Biochemist: A glycine sits where a helix gives way to a short loop on our target, a bacterial response regulator transcription factor, and an antibody Fv is modelled against that corner.

The target: RAAEARQRISCLSLREREVLDRLAEGCSNKAIARDLEISPRTVEIHRMKMMGKLGARHAAEAVRLRIEATGLGDVA

The starting Fv: VH: QVQLVQSGSELKKPGASVKVSCKASEYDITDYRMNWVKQAPGQGFEWMGWINPSLGLITYAQGFTGRFVFSLDTSVSTAYLQISSLKAEDTATYYCANLGVPGGAYWGQGTTVTVSS VL: DVVMTQTPPSLPVNPGEPASISCRSSQSVLDRNGLSYLHWYLQKPGQSPQLLIYKASNRFSGVPDRFSGSGSGTDFTLKISWVEAEDVGVYFCSQLGLATTTFGGGTKLEIK

Co-folded model of the target and the binder:
Amino acid sequence: RAAEARQRISCLSLREREVLDRLAEGCSNKAIARDLEISPRTVEIHRMKMMGKLGARHAAEAVRLRIEATGLGDVA
Amino acid sequence: QVQLVQSGSELKKPGASVKVSCKASEYDITDYRMNWVKQAPGQGFEWMGWINPSLGLITYAQGFTGRFVFSLDTSVSTAYLQISSLKAEDTATYYCANLGVPGGAYWGQGTTVTVSS
Amino acid sequence: DVVMTQTPPSLPVNPGEPASISCRSSQSVLDRNGLSYLHWYLQKPGQSPQLLIYKASNRFSGVPDRFSGSGSGTDFTLKISWVEAEDVGVYFCSQLGLATTTFGGGTKLEIK
Repeated sequence: RAAEARQRISCLSLREREVLDRLAEGCSNKAIARDLEISPRTVEIHRMKMMGKLGARHAAEAVRLRIEATGLGDVA
Repeated sequence: QVQLVQSGSELKKPGASVKVSCKASEYDITDYRMNWVKQAPGQGFEWMGWINPSLGLITYAQGFTGRFVFSLDTSVSTAYLQISSLKAEDTATYYCANLGVPGGAYWGQGTTVTVSS
Repeated sequence: DVVMTQTPPSLPVNPGEPASISCRSSQSVLDRNGLSYLHWYLQKPGQSPQLLIYKASNRFSGVPDRFSGSGSGTDFTLKISWVEAEDVGVYFCSQLGLATTTFGGGTKLEIK
């Protein structure tokens, strides 16, 4: 499961991965925008592309996949 | 300057409830997840879980899935920890904290809850 | 679950002497994304914890040069090049994961 999750995440661009990682840390779009020094609009674009590539309908699904990729927790 | 200011210490009897508040200043409380951490007297830290406002999710650590409830009130920039059916083993200092967020970690000053018959 | 084992639990030191505190994790805490990191905190008597070292080796703003962190994977060390009276307190490591956070058991640093 962790290896399968890592494979799917490997298809993300650098920016898409950076957005996913901050989202997994609990950051809002505003906080992500501030941290990455880009606009909230640009964050939304990267988030949309990231979710599309992962097949996630909700941000929580994308974050669950990111957690599975670490292999540190029980996957559900 | 970011500050997390917690409500005052409480003396409670077994079976009662307590609600600890954690007011954030100089940042948007919805921008980061808020952690709760327990420190029993003379002991180390136990992570209790977090509330993640960006995802609308709450995670409770094992051992904290029953009598413990995290919540937020964004209108007053305040996070809450409610503990019901208090037991003697709940005697501890409770901290709210932003752990590992960009720009540093911030801890509240702690709220000591003492449960005594 | 990641278990953090911290040694020693108590560390009496004379002023001016070096100190070293070890933290070992049961699993690798490295995450190339920075989401599962090892941090060091100091809780001075009567105070809330303060961040000293983040991501194993980076000093937080305002932390004196005598504090340094090193290590990777499962073995991490906090070093104090020379101990001062203001350094008294409980030191602990933490790993910040995506799913959970864990703390070491703490090291009480005391002046002999």

How should I read what follows?

Structural biologist: Structures and effects on binding all come from a prediction model, so they are plausible guesses, not measurements. Numbering is sequential along each chain, with H: marking the heavy chain, L: the light chain and no prefix the target. The heavy chain covers that glycine, G26, and the stretch through R34, while the light chain faces D21, R66 and I67. Each variant is compared with the reference, the best design so far.

Biochemist: What does H:L55Y do in CDR-H2?

Structural biologist: The predicted effect is strongly negative. The leucine rests against A59 and V63, and with tyrosine the model cannot place the Fv reliably. That hydrophobic patch may be a poor fit for a long ring with a polar tip.

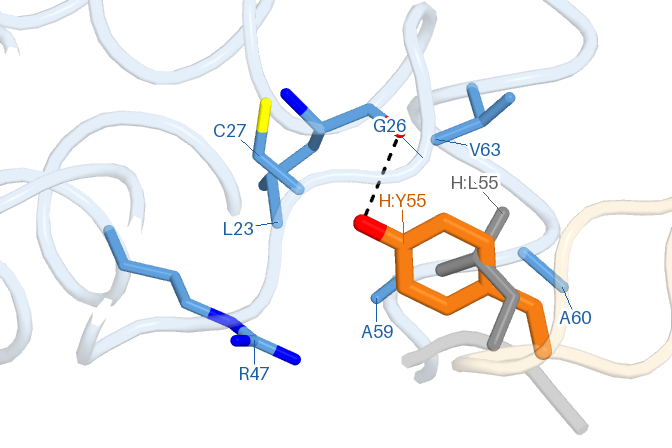
H:L55Y near L23, A59 and V63, with the old side chain gray, the new one orange and target residues blue. Dashes in these pictures mark polar contacts in a single prediction; some don't hold up in repeat predictions, and the text doesn't count them.

Biochemist: And H:R33Y/L:D31E, in CDR-H1 and CDR-L1?

Structural biologist: It comes out far behind in the prediction. H:R33 hydrogen-bonds to the backbone of E25 and lies along E25 and G26, while L:D31 forms a salt bridge with R66. The variant has no dependable pose, and either mutation could be responsible.

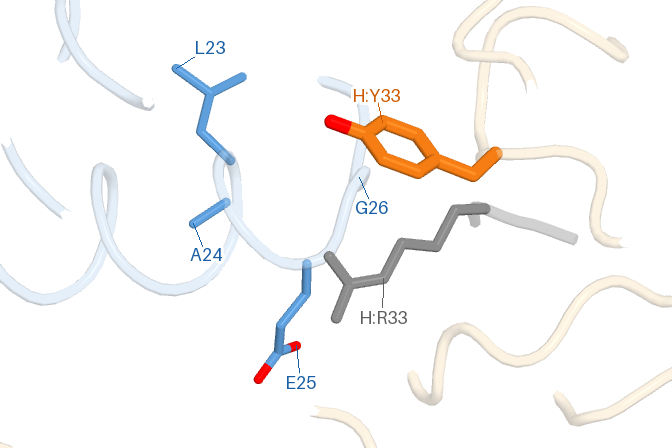
H:R33Y beside A24, E25 and G26.

Biochemist: How about H:S54F/L:L35M?

Structural biologist: It badly underperforms in silico. H:S54 hydrogen-bonds to the backbone of G26 and C27, and L:L35 leans on D21 and E25. The new docking is uncertain. Phenylalanine has no hydroxyl and may crowd the loop, though the methionine could also matter.

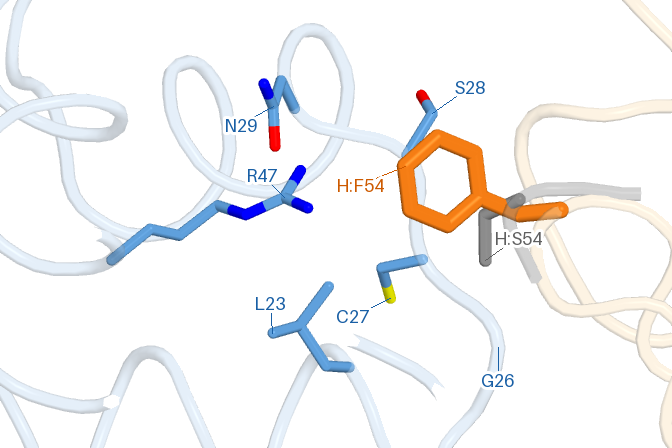
H:S54F beside G26, C27 and S28.

Biochemist: What about L:S36Q, in CDR-L1?

Structural biologist: Its predicted effect is large and negative. The serine has no consistent target contact, yet glutamine leaves the pose unresolved, so the contacts offer no explanation.

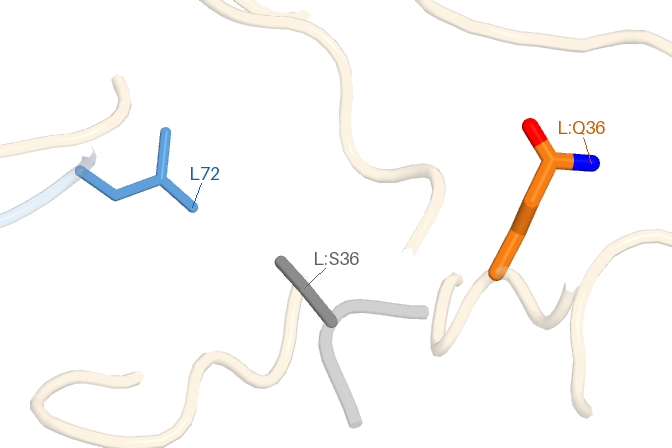
L:S36Q near L72, with the variant laid onto the earlier design's pose.

Biochemist: And L:T100N, in CDR-L3?

Structural biologist: This comes out ahead in the prediction and becomes the reference. Neither threonine nor asparagine holds a steady contact with the target. An effect on the loop's shape is conceivable, but only a guess.

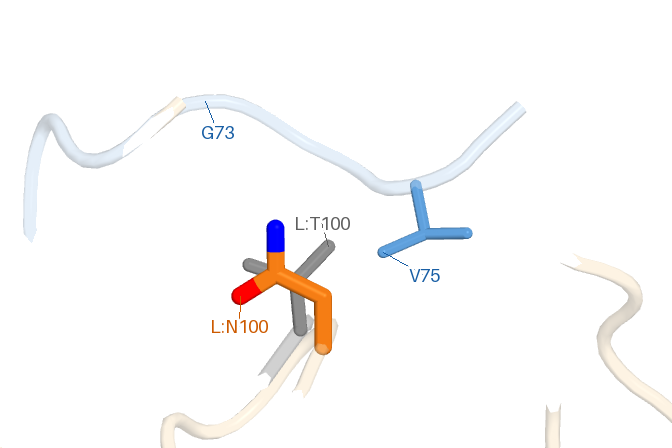
L:T100N with G73 and V75.

Biochemist: What happens with H:R33Y/L:L30W?

Structural biologist: The predicted effect is sharply negative, with no trustworthy pose. In the reference, H:R33 bonds to the backbone of A24 and E25, whereas L:L30 has no lasting contact. Both variants with H:R33Y lose their pose, which points toward the arginine without isolating it.

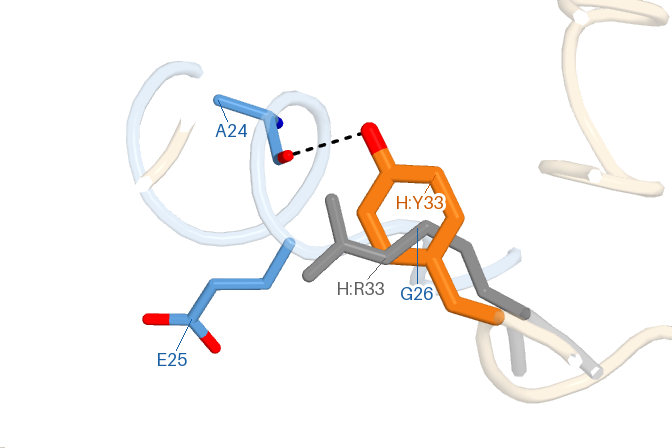
H:R33Y with A24, E25 and G26.

Biochemist: And L:L30D, in CDR-L1?

Structural biologist: It outperforms the reference in silico and is carried forward. The aspartate just grazes V75 and A76, which the leucine does not. The pose shifts, bringing L:R32 near the like-charged R66. Aspartate may suit an exposed position better than leucine, but these contacts hardly explain the gain.

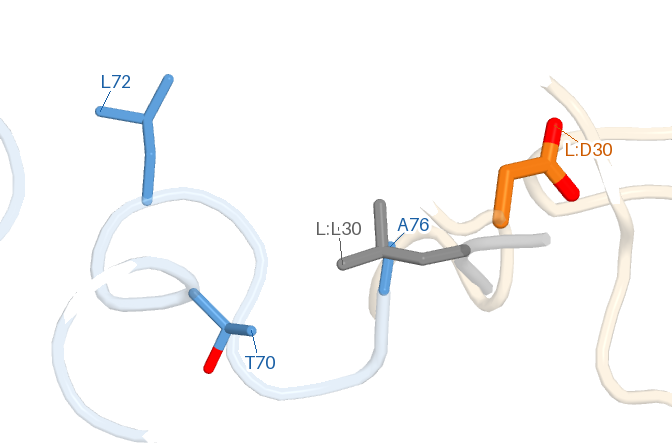
L:L30D with T70, L72 and A76.

Biochemist: What does H:S54A/L:S36N give?

Structural biologist: The predicted effect is positive, and both mutations join the reference. H:A54 gives up the serine's hydrogen bond to C27 and lightly brushes L23 and G26 through S28. L:N36 now meets L72. As the pose shifts, L:N33 gains a backbone hydrogen bond with R66, L:L35 settles against D21 and R66, and L:R32 moves away from R66's charge. Better light-chain seating may be the reason, though neither mutation can claim the credit alone.

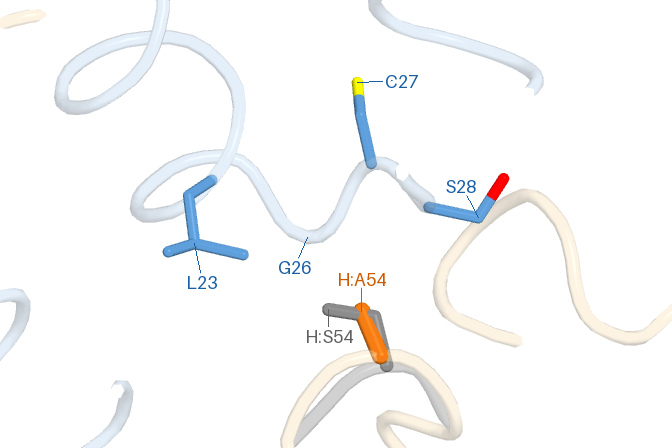
H:S54A beside L23, G26, C27 and S28.

Biochemist: How does L:L98F fare in CDR-L3?

Structural biologist: It falls behind in the prediction. Leucine touches A24, E25 and I67, spanning two helices. Phenylalanine keeps I67 but trades the other two for L72 and G73, which suggests the ring fits less well between the helices.

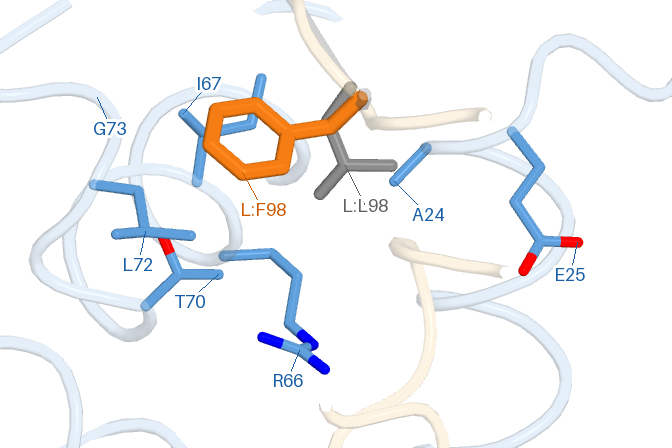
L:L98F among A24, E25, I67, L72 and G73.

Biochemist: And H:N52Y/L:Y37V, in CDR-H2 and CDR-L1?

Structural biologist: The pair underperforms in silico. Where H:N52 only skims G26, tyrosine lies against it and hydrogen-bonds to the backbone of L23 and C27. But L:V37 loses the hydrogen bond and packing that L:Y37 has with E25, and H:L55 leaves L23 and V63. Those losses seem to outweigh the new contacts.

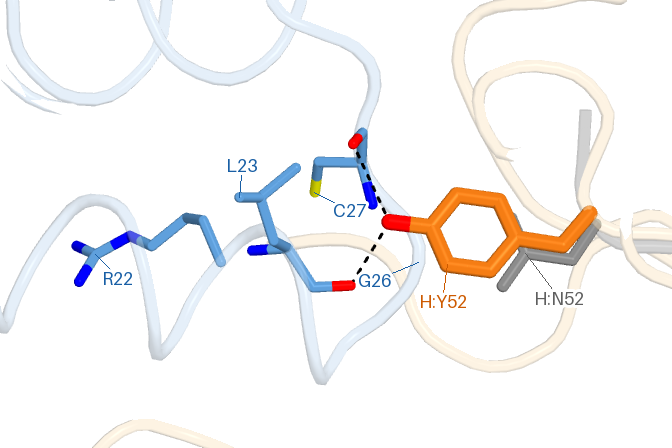
H:N52Y with R22, L23, G26 and C27.

Biochemist: What about H:L55F/L:L35R?

Structural biologist: The prediction puts it far behind. H:F55 touches L23, A59 and V63, just as the reference's leucine does. L:R35 keeps D21 and gains a salt bridge with E25, but loses R66 and approaches the positive R22, while L:L98 slips off I67. Repulsion and disturbed packing may cost more than the salt bridge returns.

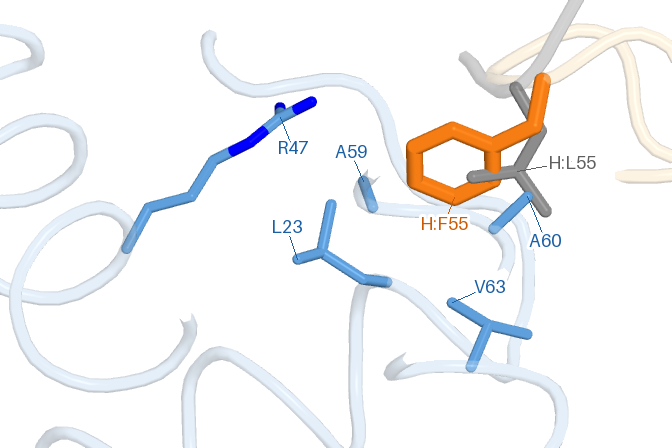
H:L55F against L23, A59 and V63.

Biochemist: And L:L98G?

Structural biologist: The predicted effect is heavily negative. Leucine's packing against A24, E25 and I67 shrinks to a faint touch on I67 and T70, and L:L35 loses D21. With the phenylalanine result, this suggests the spot wants a medium-sized aliphatic side chain.

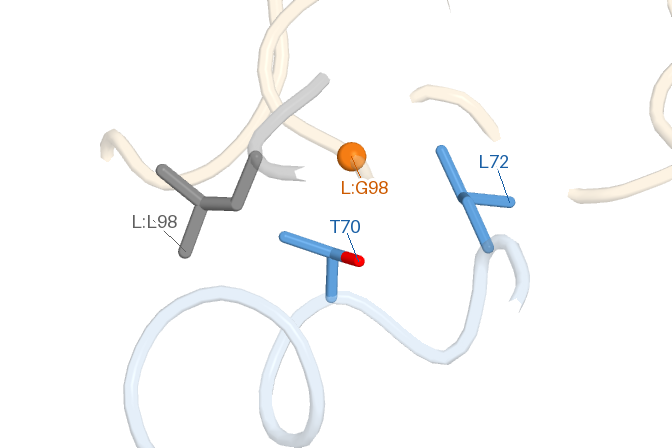
L:L98G near T70 and L72, with the old binder laid onto the new pose.

Biochemist: What does H:T30S do in CDR-H1?

Structural biologist: It comes out about level in the prediction, so the reference stays. Both residues make only glancing contact with S28, and the threonine's methyl group appears to matter little.

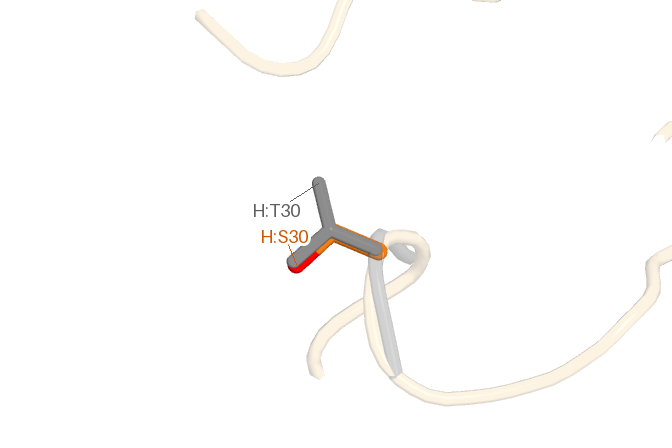
H:T30S, with no target residue close enough to be drawn.

Biochemist: And H:R33Q?

Structural biologist: It underperforms by a wide margin in silico. Arginine's hydrogen bond to the E25 backbone and its packing along E25 and G26 give way to an undetermined pose. This time the position is isolated. Glutamine can also donate hydrogen bonds, so arginine's reach or charge is probably what counts.

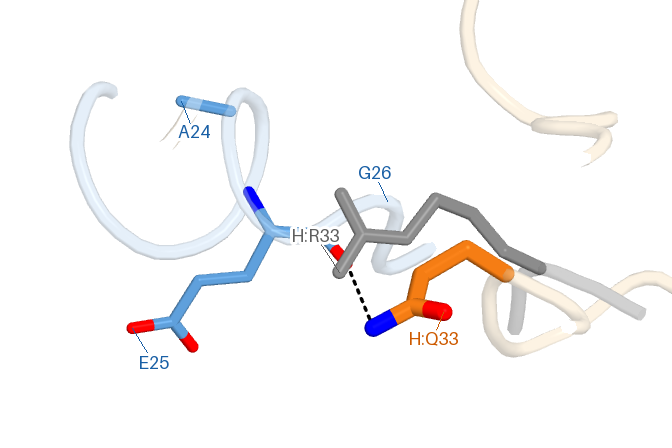
H:R33Q near A24, E25 and G26.

Biochemist: How about H:Y32Q/L:R32Q?

Structural biologist: That lands far behind in the prediction. H:Y32 covers C27 and A31 and hydrogen-bonds to R34, whereas glutamine makes only a backbone bond with G26. H:D28 and H:D31 also lose contacts with K30, and H:D31 its backbone bond with S28. Since L:32 is marginal with either residue, I suspect the missing ring, which may brace CDR-H1.

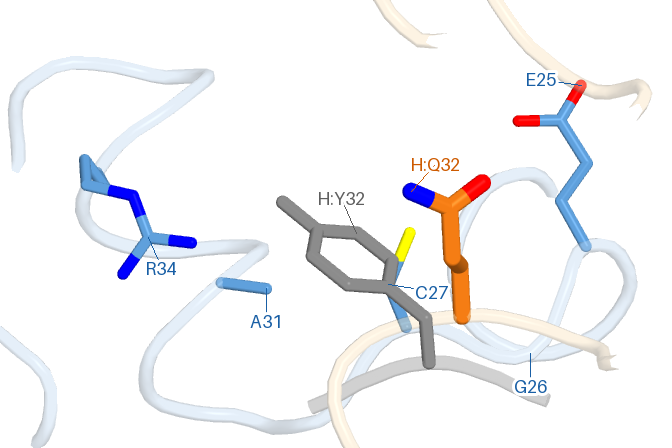
H:Y32Q with G26, C27, A31 and R34.

Biochemist: What comes of H:T30D/H:A54D?

Structural biologist: A large negative effect is predicted. H:30 still only grazes S28. H:D54 presses on S28 and forms a salt bridge with R47, but H:L55 loses L23 and A59, and H:R33 loses G26. The new charge pair may draw CDR-H2 off its hydrophobic patch, although H:T30D could contribute.

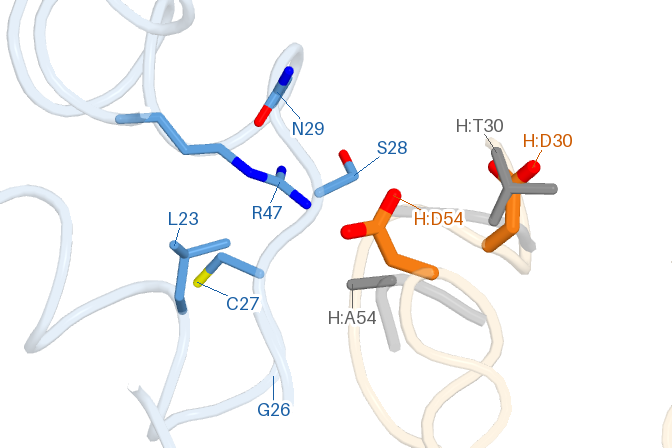
H:A54D and H:T30D, with G26, S28 and R47.

Biochemist: And H:D31P/H:L55I?

Structural biologist: In silico it underperforms severely. H:D31 makes salt bridges with K30 and R34, and both backbone and side-chain hydrogen bonds with S28. Proline, lacking the charge and the amide hydrogen, has just a backbone bond with C27. The pose shifts, H:D28 loses K30, and H:I55 keeps A59 and V63 but not L23. Both mutations plausibly cost something.

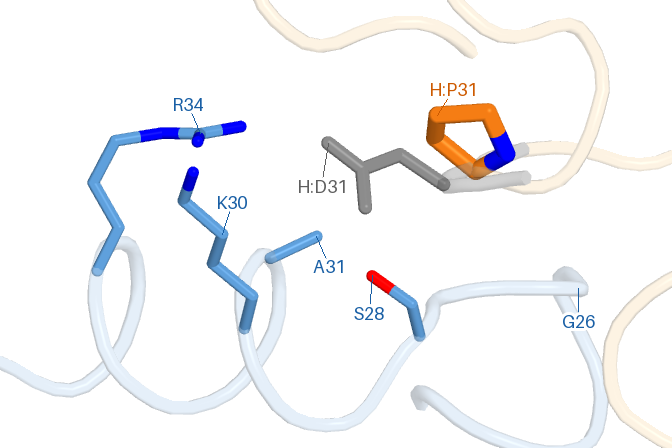
H:D31P with S28, K30, A31 and R34.

Biochemist: What about H:T30D/L:N36S?

Structural biologist: It comes out behind in the prediction. H:D30 skims S28 as threonine does. Restoring serine at L:36 removes the L72 contact, and with it go the bond from L:N33 to R66 and the packing of L:L35 on D21 and R66. These are the contacts that arrive with H:S54A/L:S36N, which hints that the asparagine supports them, though H:T30D clouds the comparison.

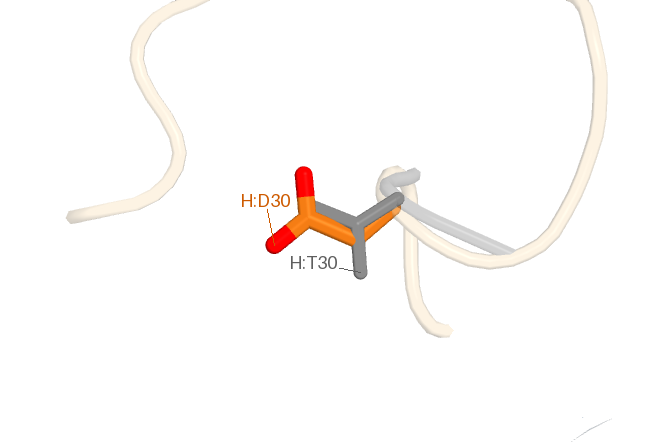
H:T30D, with no target residue near enough to be drawn.

Biochemist: So which design is best overall?

Structural biologist: The one carrying H:S54A/L:L30D/L:S36N/L:T100N. It comes out far ahead of the start in the prediction, with a confidently modelled interface.

Its sequences: VH: QVQLVQSGSELKKPGASVKVSCKASEYDITDYRMNWVKQAPGQGFEWMGWINPALGLITYAQGFTGRFVFSLDTSVSTAYLQISSLKAEDTATYYCANLGVPGGAYWGQGTTVTVSS VL: DVVMTQTPPSLPVNPGEPASISCRSSQSVDDRNGLNYLHWYLQKPGQSPQLLIYKASNRFSGVPDRFSGSGSGTDFTLKISWVEAEDVGVYFCSQLGLANTTFGGGTKLEIK

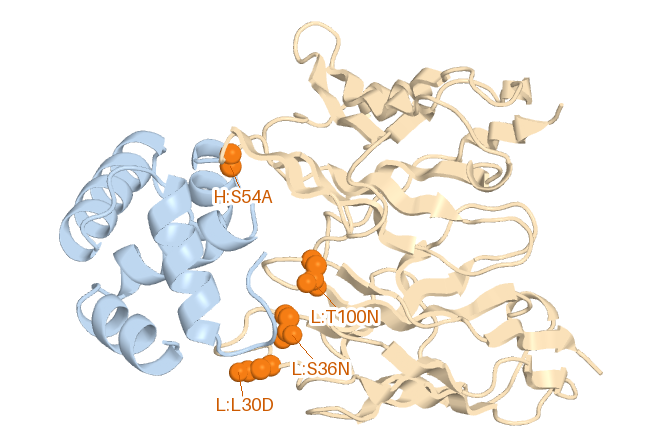
The whole final complex, with the target pale blue, the binder pale orange and the side chains that differ from the start as orange spheres.

Biochemist: What does this target want from a binder?

Structural biologist: The predictions favor arginine at H:33, bonding to the backbone of E25 beside G26. They favor aspartates at H:28 and H:31 facing the positive K30 and R34, with tyrosine at H:32 over C27 and A31. Leucine suits both hydrophobic spots, H:55 against L23, A59 and V63, and L:98 against A24 and I67. The favored light chain also keeps tyrosine at L:37 for E25, leucine at L:35 for D21 and R66, and asparagine at L:36 for L72. H:54 appears to prefer something small and neutral, though that rests on paired mutations, as does the case for H:31, H:32, L:35 and L:37. Aspartate at L:30 and asparagine at L:100 are favored for reasons the contacts leave open.

The predictions argue against replacing H:R33, putting rings at H:55 or L:98, stripping L:98 down to glycine, or using glutamine at L:36. They also discourage adding salt bridges when existing packing is lost in exchange.